Shaping an antibody Fv against a Streptomyces PRC-barrel protein

The target is a PRC-barrel domain containing protein from Streptomyces, possibly a single domain of it: MSDSSRGQAPHGTAPPDAAEAKVDDLGVGALVVDESRQRLGRIMGCYLSRVHLRPPQGGTEWQVSPEYVRPARPEEIVSVPSQTRGRTS

The starting binder is an antibody Fv, numbered sequentially along each chain: VH: EVKLEESGGGLVQPGGSMKLSCATSGFTFDDYVIDWVRQSPEKGLEWVAEIDTKDNRGATYYAESVKGRFTISRDDSKRRVYLQMNTLRAEDTGIYYCTGDYDYPYYFAYWGQGTLVTVSA VL: DVVMTQTPLSLPVSLGNQASISCRSSQSLSRFSFLAQRHWYLQKPGQSPKLLIYKVSNRFSGVPDRFSGSGSGTDFTLKISRVEAEDLGVYFCSQVSSSSLTFGSGTKLEIK

Predicted complex (target, then binder):
């Protein structure tokens, strides 16, 4: 029997905070813009209600409040080479 | 050599205020996130507050137990971080450490010696 | 909030023997957080905590190779292959999730 529950989120799940909601919506690995810095980044996850981003080419991660995170537009993506590795310094 | 040195602790009555200071040296201050972590026999180690780098606009974050009562701040010219504690309660008693880290501020690489805060009537 | 449960709370050990300390989180962090945010600290008597292991298994600068960390999901472990007198003190685990940063209650390592 597949999912028989209807129209209700699983009880016992707290509503996600804004950072969790952002990462759930856009996905880890998504290319986004940090509007507070006007900086393109790749979503790595969220910690302590902050979205963690990495430069698309690799490099040191930074953190940003979720309200400043939006999907990158196609023209903003054009200059990004394929990025396949996580990077930490 | 990375050094952090806390000061300003002491005895204070419930409802009182106290300001802690963390002097930092031996690292590029602008690149480090600074946290306060406290320790008590009753609750063990507890994260208290964080102040982000200048590039992240010095954003501040607080544990729920101290929101509205504590304020973390930084003075980049003096390479100091402060913790203003207001409306102190007995459960705020403990040793307060400032901590720093370069990469991710969540694995507290460097700790000061701590300063004791005692909140008692 | 995520509760970190350490076992044992007290660990008497003979010098030269292996010690193993476990830490379990009350909930998984994998959906929104990488497992790399699991760390170990040692607090020797009269000193502040010092970082030993970060991101599950990485030894911090100056930490001897007799210390190793491992784990996945909700469970992670610190092992000391041959305990020396300088290893005595209280060990704390920590975690950072999307919503909380918490420490375990500590494990006191002491000579049998």
């Amino acid at each position: 029997m597949s999912d028989s529950s209807r129209g209700q989120a699983p009880h016992g799940t707290a509503p996600p905070d804004a950072a969790e909601a952002k990462v759930d919506d856009l996905g880890v690995g998504a290319l986004v813009v940090d509007e507070s810095r006007q900086r393109l980044g790749r979503i790595m996850g969220c910690y302590l209600s902050r979205v963690h981003l990495r430069p698309p080419q690799g490099g040191t991660e930074w953190q940003v409040s979720p309200e400043y995170v939006r999907p990158a537009r196609p023209e903003e993506i054009v200059s990004v080479p394929s990025q396949t590795r996580g990077r930490t310094s | 050599e990375v050094k952090l040195e806390e000061s300003g602790g002491g005895l204070v009555q419930p409802g009182g205020s106290m300001k802690l200071s963390c002097a930092t040296s031996g690292f590029t201050f602008d690149d480090y996130v600074i946290d306060w972590v406290r320790q008590s026999p009753e609750k063990g180690l507890e994260w208290v507050a964080e102040i982000d780098t200048k590039d992240n606009r010095g954003a501040t974050y607080y544990a729920e137990s101290v929101k509205g009562r504590f304020t973390i701040s930084r003075d980049d010219s003096k390479r100091r971080v402060y913790l203003q504690m207001n409306t102190l309660r007995a459960e705020d008693t403990g040793i307060y450490y400032c901590t720093g880290d370069y990469d991710y501020p969540y694995y507290f690489a460097y700790w000061g010696q701590g300063t004791l805060v005692t909140v008692s009537a | 909030d995520v509760v970190m449960t350490q076992t044992p709370l007290s660990l008497p050990v003979s010098l030269g023997n292996q010690a193993s300390i476990s830490c379990r989180s009350s909930q998984s962090l994998s959906r929104f957080s990488f497992l790399a945010q699991r760390h170990w600290y040692l607090q020797k008597p009269g000193q502040s905590p010092k970082l030993l292991i970060y991101k599950v298994s990485n030894r911090f600068s100056g930490v001897p190779d007799r210390f190793s960390g491992s784990g996945s999901g909700t469970d992670f472990t610190l092992k000391i292959s041959r305990v020396e007198a300088e290893d005595l003190g209280v060990y704390f685990c920590s975690q950072v999730s999307s919503s909380s940063l918490t420490f375990g209650s500590g494990t006191k390592l002491e000579i049998k």

The site on the target includes the strand residues M44 to Y47, R50, H52 and W62 to V64. Helical residues E20, V23 and D24 add to it, as do loop residues such as D17, V28, S36, R37, L48 and S49. All structures and binding effects described here are model predictions, and experiments might show something different. The starting Fv, which serves as the first lead, cannot be placed on the target with confidence.

Round 1 swaps D to Y at heavy-chain position 55, S to N at light-chain position 33 and F to N at light-chain position 34. Predicted binding is essentially unchanged. The Fv still has no reliable placement, so there are no contacts to interpret, and the swaps are dropped.

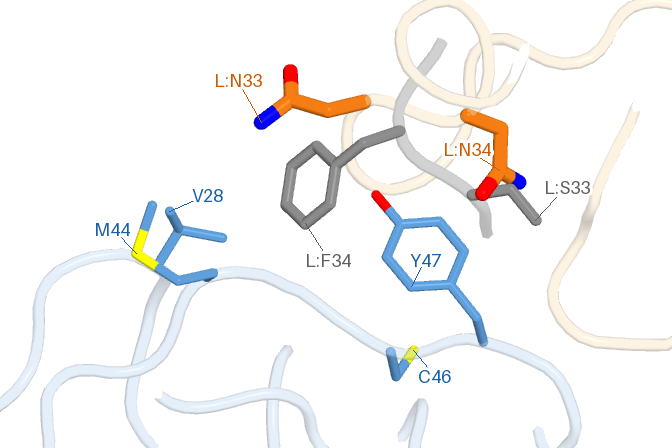
Light-chain S to N at position 33 and F to N at position 34, with the old binder laid onto the new pose, old side chains in gray, new ones in orange, and target V28, M44, C46 and Y47 in blue. Here and below, any dashes link polar atoms that lie close in one sampled model; only those that persist from model to model count as bonds in the text.

Round 2 swaps S to T at light-chain position 97, in CDR-L3, and is predicted to improve binding. A defined pose emerges, in which the backbone of T97 hydrogen bonds to the backbone of target L48. Serine has the same backbone groups, so the benefit is probably indirect: branched threonine favors an extended chain and may ready the loop for pairing. This design becomes the current lead.

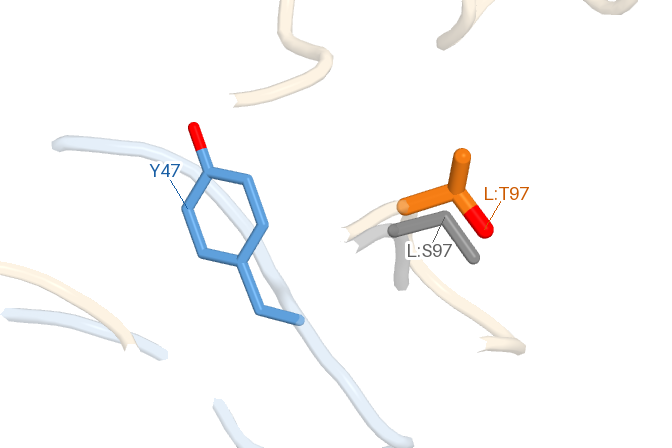
Light-chain S to T at position 97, shown with target Y47.

Round 3 makes two light-chain swaps, F to P at position 34 and S to T at position 99. The pair is expected to help. F34 has no consistent partner, whereas P34 rests against target V28. S99 only grazes target L48, whereas T99 fits against target D17 and E20. Light-chain F32 also gains a backbone hydrogen bond with target C46, and heavy-chain W47 meets target L48, although light-chain Q37 loses its hydrogen bond to target Y47. Proline may stiffen CDR-L1 usefully, but the two effects cannot be separated. Both swaps are kept.

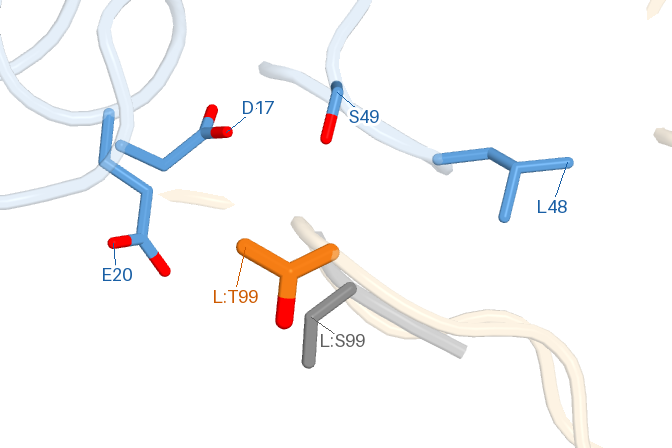
Light-chain S to T at position 99, with target D17, E20, L48 and S49.

In round 4, R to E at light-chain position 31 is predicted to impair binding. The arginine forms a salt bridge with target D24, and glutamate puts a negative charge beside that same carboxylate. Turning attraction into repulsion is the likely cost, and R31 stays.

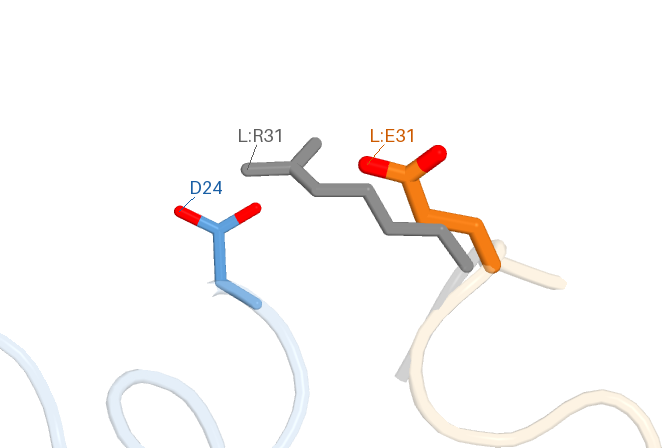
Light-chain R to E at position 31, with target D24.

Round 5 swaps S to Y at light-chain position 98, and predicted binding is sharply reduced. The serine nestles against target E20 and C46 and hydrogen bonds to E20, while its backbone pairs with target L48 and S49. With tyrosine, the complex no longer has a dependable pose, which suggests that the ring is too large for this space. The current lead keeps S98.

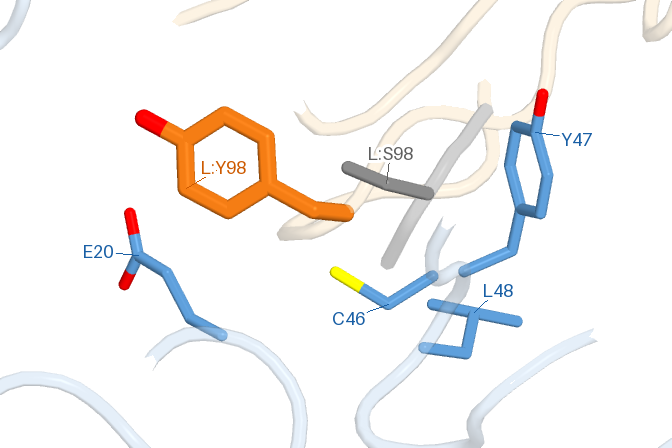
Light-chain S to Y at position 98, with target E20, C46, Y47 and L48.

Round 6 combines E to P at position 50 with D to T at position 55, both in the heavy chain, and ranks lower. E50 makes a salt bridge with target R50 and a hydrogen bond to target Q63, while proline merely brushes R50. T55 trades a faint contact with target R37 for hydrogen bonds to target Y68, and the pose shifts. The lost charge pair is a plausible cause, though it is not tested alone. Neither swap is kept.

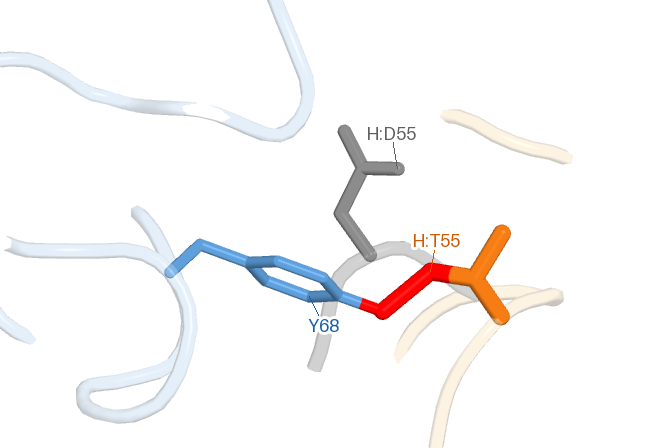
Heavy-chain D to T at position 55, with target Y68 and the old binder laid onto the new pose.

Round 7 swaps N to G at heavy-chain position 56 and L to I at light-chain position 35. Together they are predicted to be advantageous. Glycine gives up the asparagine's hydrogen bonds to target R37 and Q63, but its neighbors make new contacts: heavy-chain D52 exchanges a hydrogen bond to Q63 for a salt bridge with R37, and heavy-chain D55 and R57 engage target S36. I35 retains a backbone hydrogen bond to target Y47 and adds contact with target M44. A rearranged CDR-H2, the added nonpolar contact or both could be responsible. Both swaps enter the current lead.

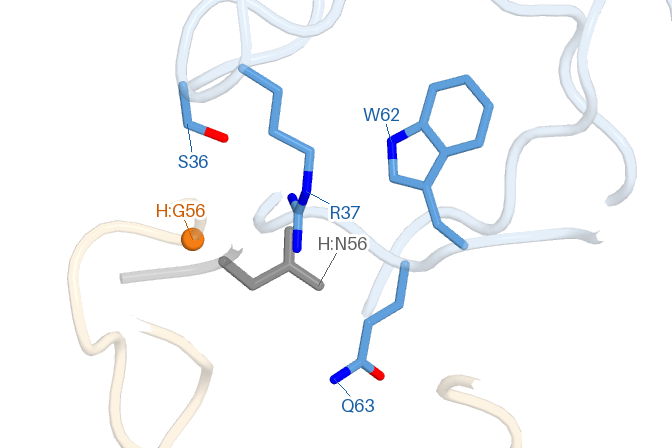
Heavy-chain N to G at position 56, with target S36, R37, W62 and Q63.

Round 8 swaps G to P at heavy-chain position 56, Y to V at heavy-chain position 106 and Q to A at light-chain position 37. The set is predicted to be tolerated, without gain. P56 lies closer against target R37 than glycine does, and A37 still touches target Y47. Valine loses the tyrosine's contacts with target Y47, L48, R50, H52 and Q63. Either those contacts add little or other changes compensate. The current lead stands.

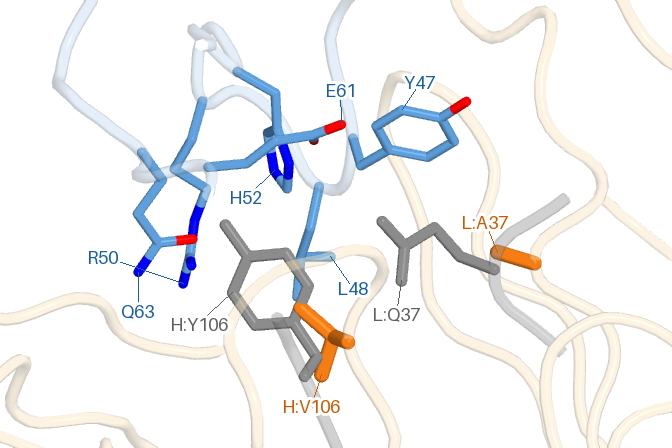
Heavy-chain Y to V at position 106 and light-chain Q to A at position 37, with target Y47, L48, R50, H52 and Q63.

In round 9, R to K at light-chain position 31 leaves predicted binding about the same. Lysine preserves the salt bridge with target D24. Read alongside round 4, this suggests that positive charge matters more here than the group carrying it. Arginine is retained.

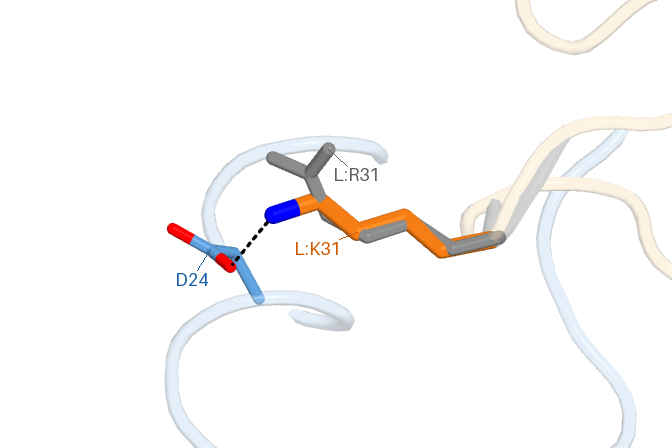
Light-chain R to K at position 31, with target D24.

Round 10 joins D to N at heavy-chain position 103 with two light-chain swaps, R to K at position 31 and I to L at position 35. The combination is expected to hurt. Residue 103 only skims target T60 and E61 in either form, and K31 still pairs with target D24. L35 loses contact with target M44, and heavy-chain D52 loses its salt bridge with target R37. These losses may contribute, but no single swap can be blamed, and all are discarded.

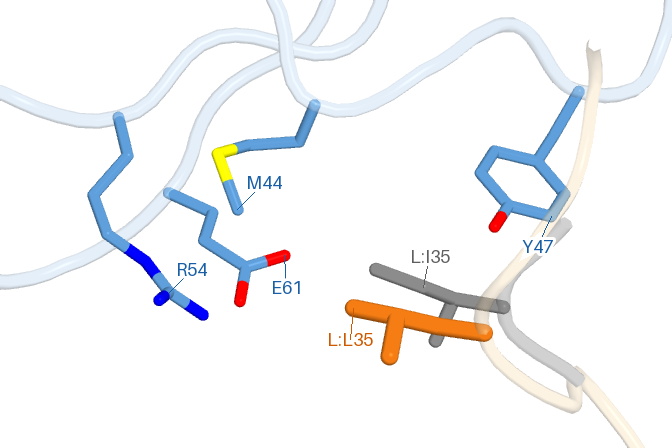
Light-chain I to L at position 35, with target M44, Y47, R54 and E61.

Round 11 swaps I to M at heavy-chain position 34, and predicted binding is effectively unchanged. Neither side chain holds a lasting contact with the target. Light-chain F32 slips away from target V23 at no evident cost. The swap is not adopted.

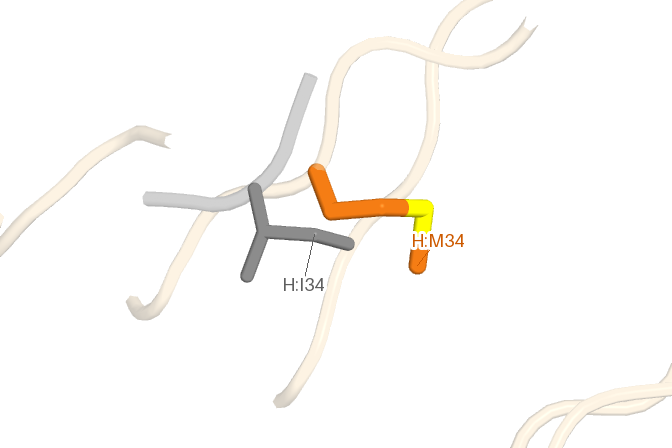
Heavy-chain I to M at position 34, with no target residue near enough to draw.

Round 12 swaps Y to F at heavy-chain position 106 and is predicted to be tolerated, ranking about level with the current lead. Phenylalanine lacks only the hydroxyl, yet it keeps none of the tyrosine's steady contacts. The contacts do not explain why this costs so little, but the result agrees with round 8: a well-connected residue is not necessarily essential. Y106 remains.

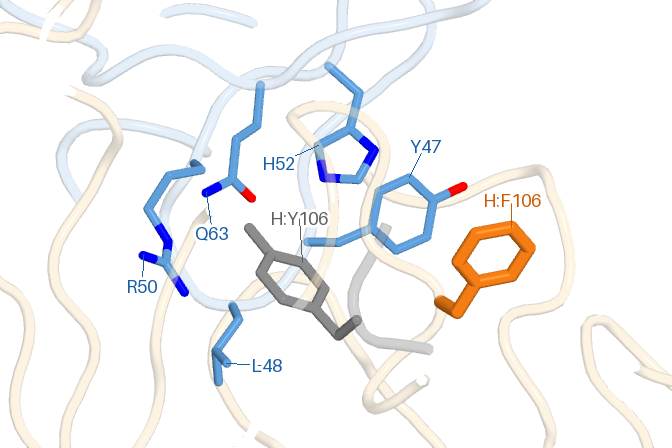
Heavy-chain Y to F at position 106, with target Y47, L48, R50, H52 and Q63.

Round 13 swaps D to S at heavy-chain position 30, along with light-chain R to K at position 31 and I to L at position 35. Predicted binding is reduced. Residue 30 has no stable target partner in either form, and K31 maintains the bridge to target D24. L35 again lets go of target M44, while heavy-chain D52, T53 and D55 lose polar links to target R37 and S36. As in round 10, the decline may reflect either region, and the swaps are set aside.

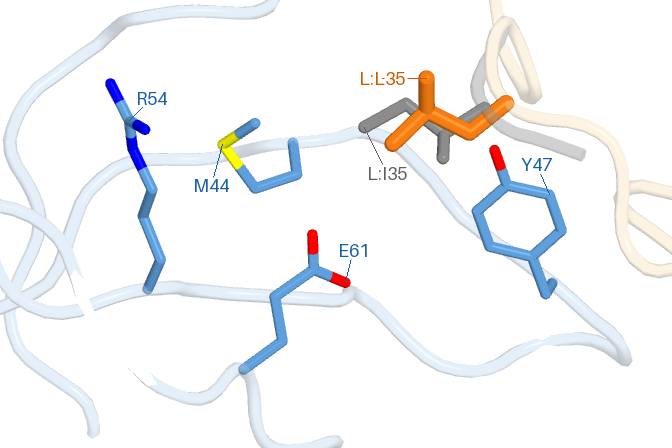
Light-chain I to L at position 35, shown among target M44, Y47, R54 and E61.

In round 14, S to R at light-chain position 98 is predicted to be severely damaging. Arginine keeps the backbone pairing with target L48 and S49 and even forms a salt bridge with target E20. However, it loses the serine's fit against target C46, and heavy-chain W47, D55 and R57 lose contacts with target L48, S36 and Y68, respectively. Since tyrosine also fares badly, bulk is the likely problem, and a complementary charge does not make up for it. S98 stays.

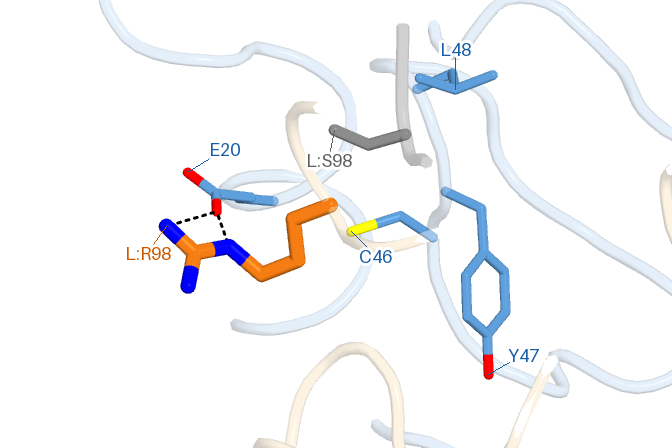
Light-chain S to R at position 98, with target E20, C46, Y47 and L48.

Round 15 swaps T to S at heavy-chain position 53, P to D at heavy-chain position 105 and I to L at light-chain position 35. The design ranks higher. The swapped residues' own contacts do not explain this: S53 loses a hydrogen bond to target R37, L35 loses target M44, and residue 105 has no steady contact before or after. The pose shifts, however, so that heavy-chain D55 takes over the salt bridge with target R37 from heavy-chain D52, which now hydrogen bonds to target Q63. This new seating may underlie the gain. All three swaps are kept.

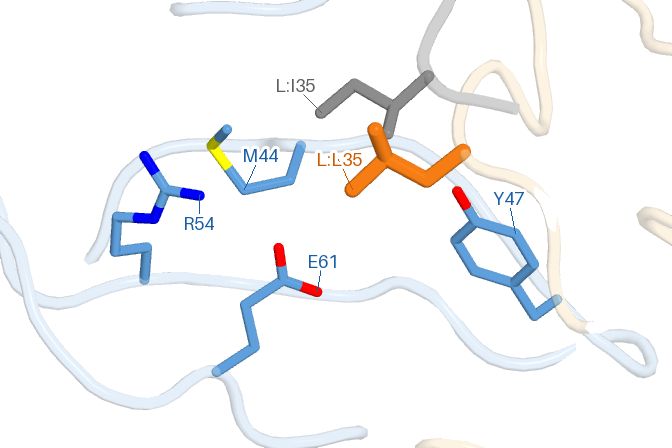
Light-chain I to L at position 35, drawn with target M44, Y47, R54 and E61.

The round 15 design is the best overall, ranking far higher than the start, with a confidently predicted interface. It carries heavy-chain S53, G56 and D105 and light-chain P34, T97 and T99, while light-chain position 35 is back to its original leucine.

Its sequence is: VH: EVKLEESGGGLVQPGGSMKLSCATSGFTFDDYVIDWVRQSPEKGLEWVAEIDSKDGRGATYYAESVKGRFTISRDDSKRRVYLQMNTLRAEDTGIYYCTGDYDYDYYFAYWGQGTLVTVSA VL: DVVMTQTPLSLPVSLGNQASISCRSSQSLSRFSPLAQRHWYLQKPGQSPKLLIYKVSNRFSGVPDRFSGSGSGTDFTLKISRVEAEDLGVYFCSQVTSTSLTFGSGTKLEIK

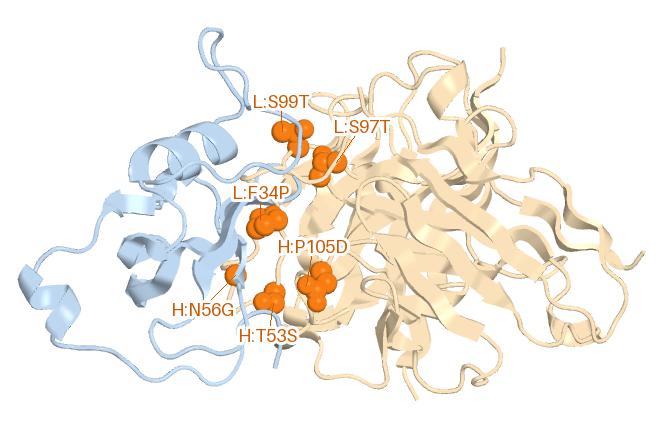
The whole final complex, with the target in pale blue, the binder in pale orange and side chains that differ from the start as orange spheres.

The predictions favor a binder that pairs its backbone with the target's C46 to S49 segment, here through light-chain F32, T97 and S98. They prefer threonine to serine at position 97 and a small side chain at 98, while the aromatic F32 lies against target E20, V23 and D24. Light-chain P34 and T99 are favored as a pair, and heavy-chain W47 and light-chain L101 give target L48 nonpolar cover.

Around this core, the predictions favor matched charges: arginine or lysine at light-chain position 31 for target D24 and, on less direct evidence, heavy-chain E50 for target R50 and a CDR-H2 aspartate for target R37. Heavy-chain positions 34 and 106 appear more forgiving, and both leucine and isoleucine at light-chain position 35 occur in improved designs. The changes to avoid are an acidic residue facing target D24, probably proline at heavy-chain position 50, and above all a bulky side chain at light-chain position 98.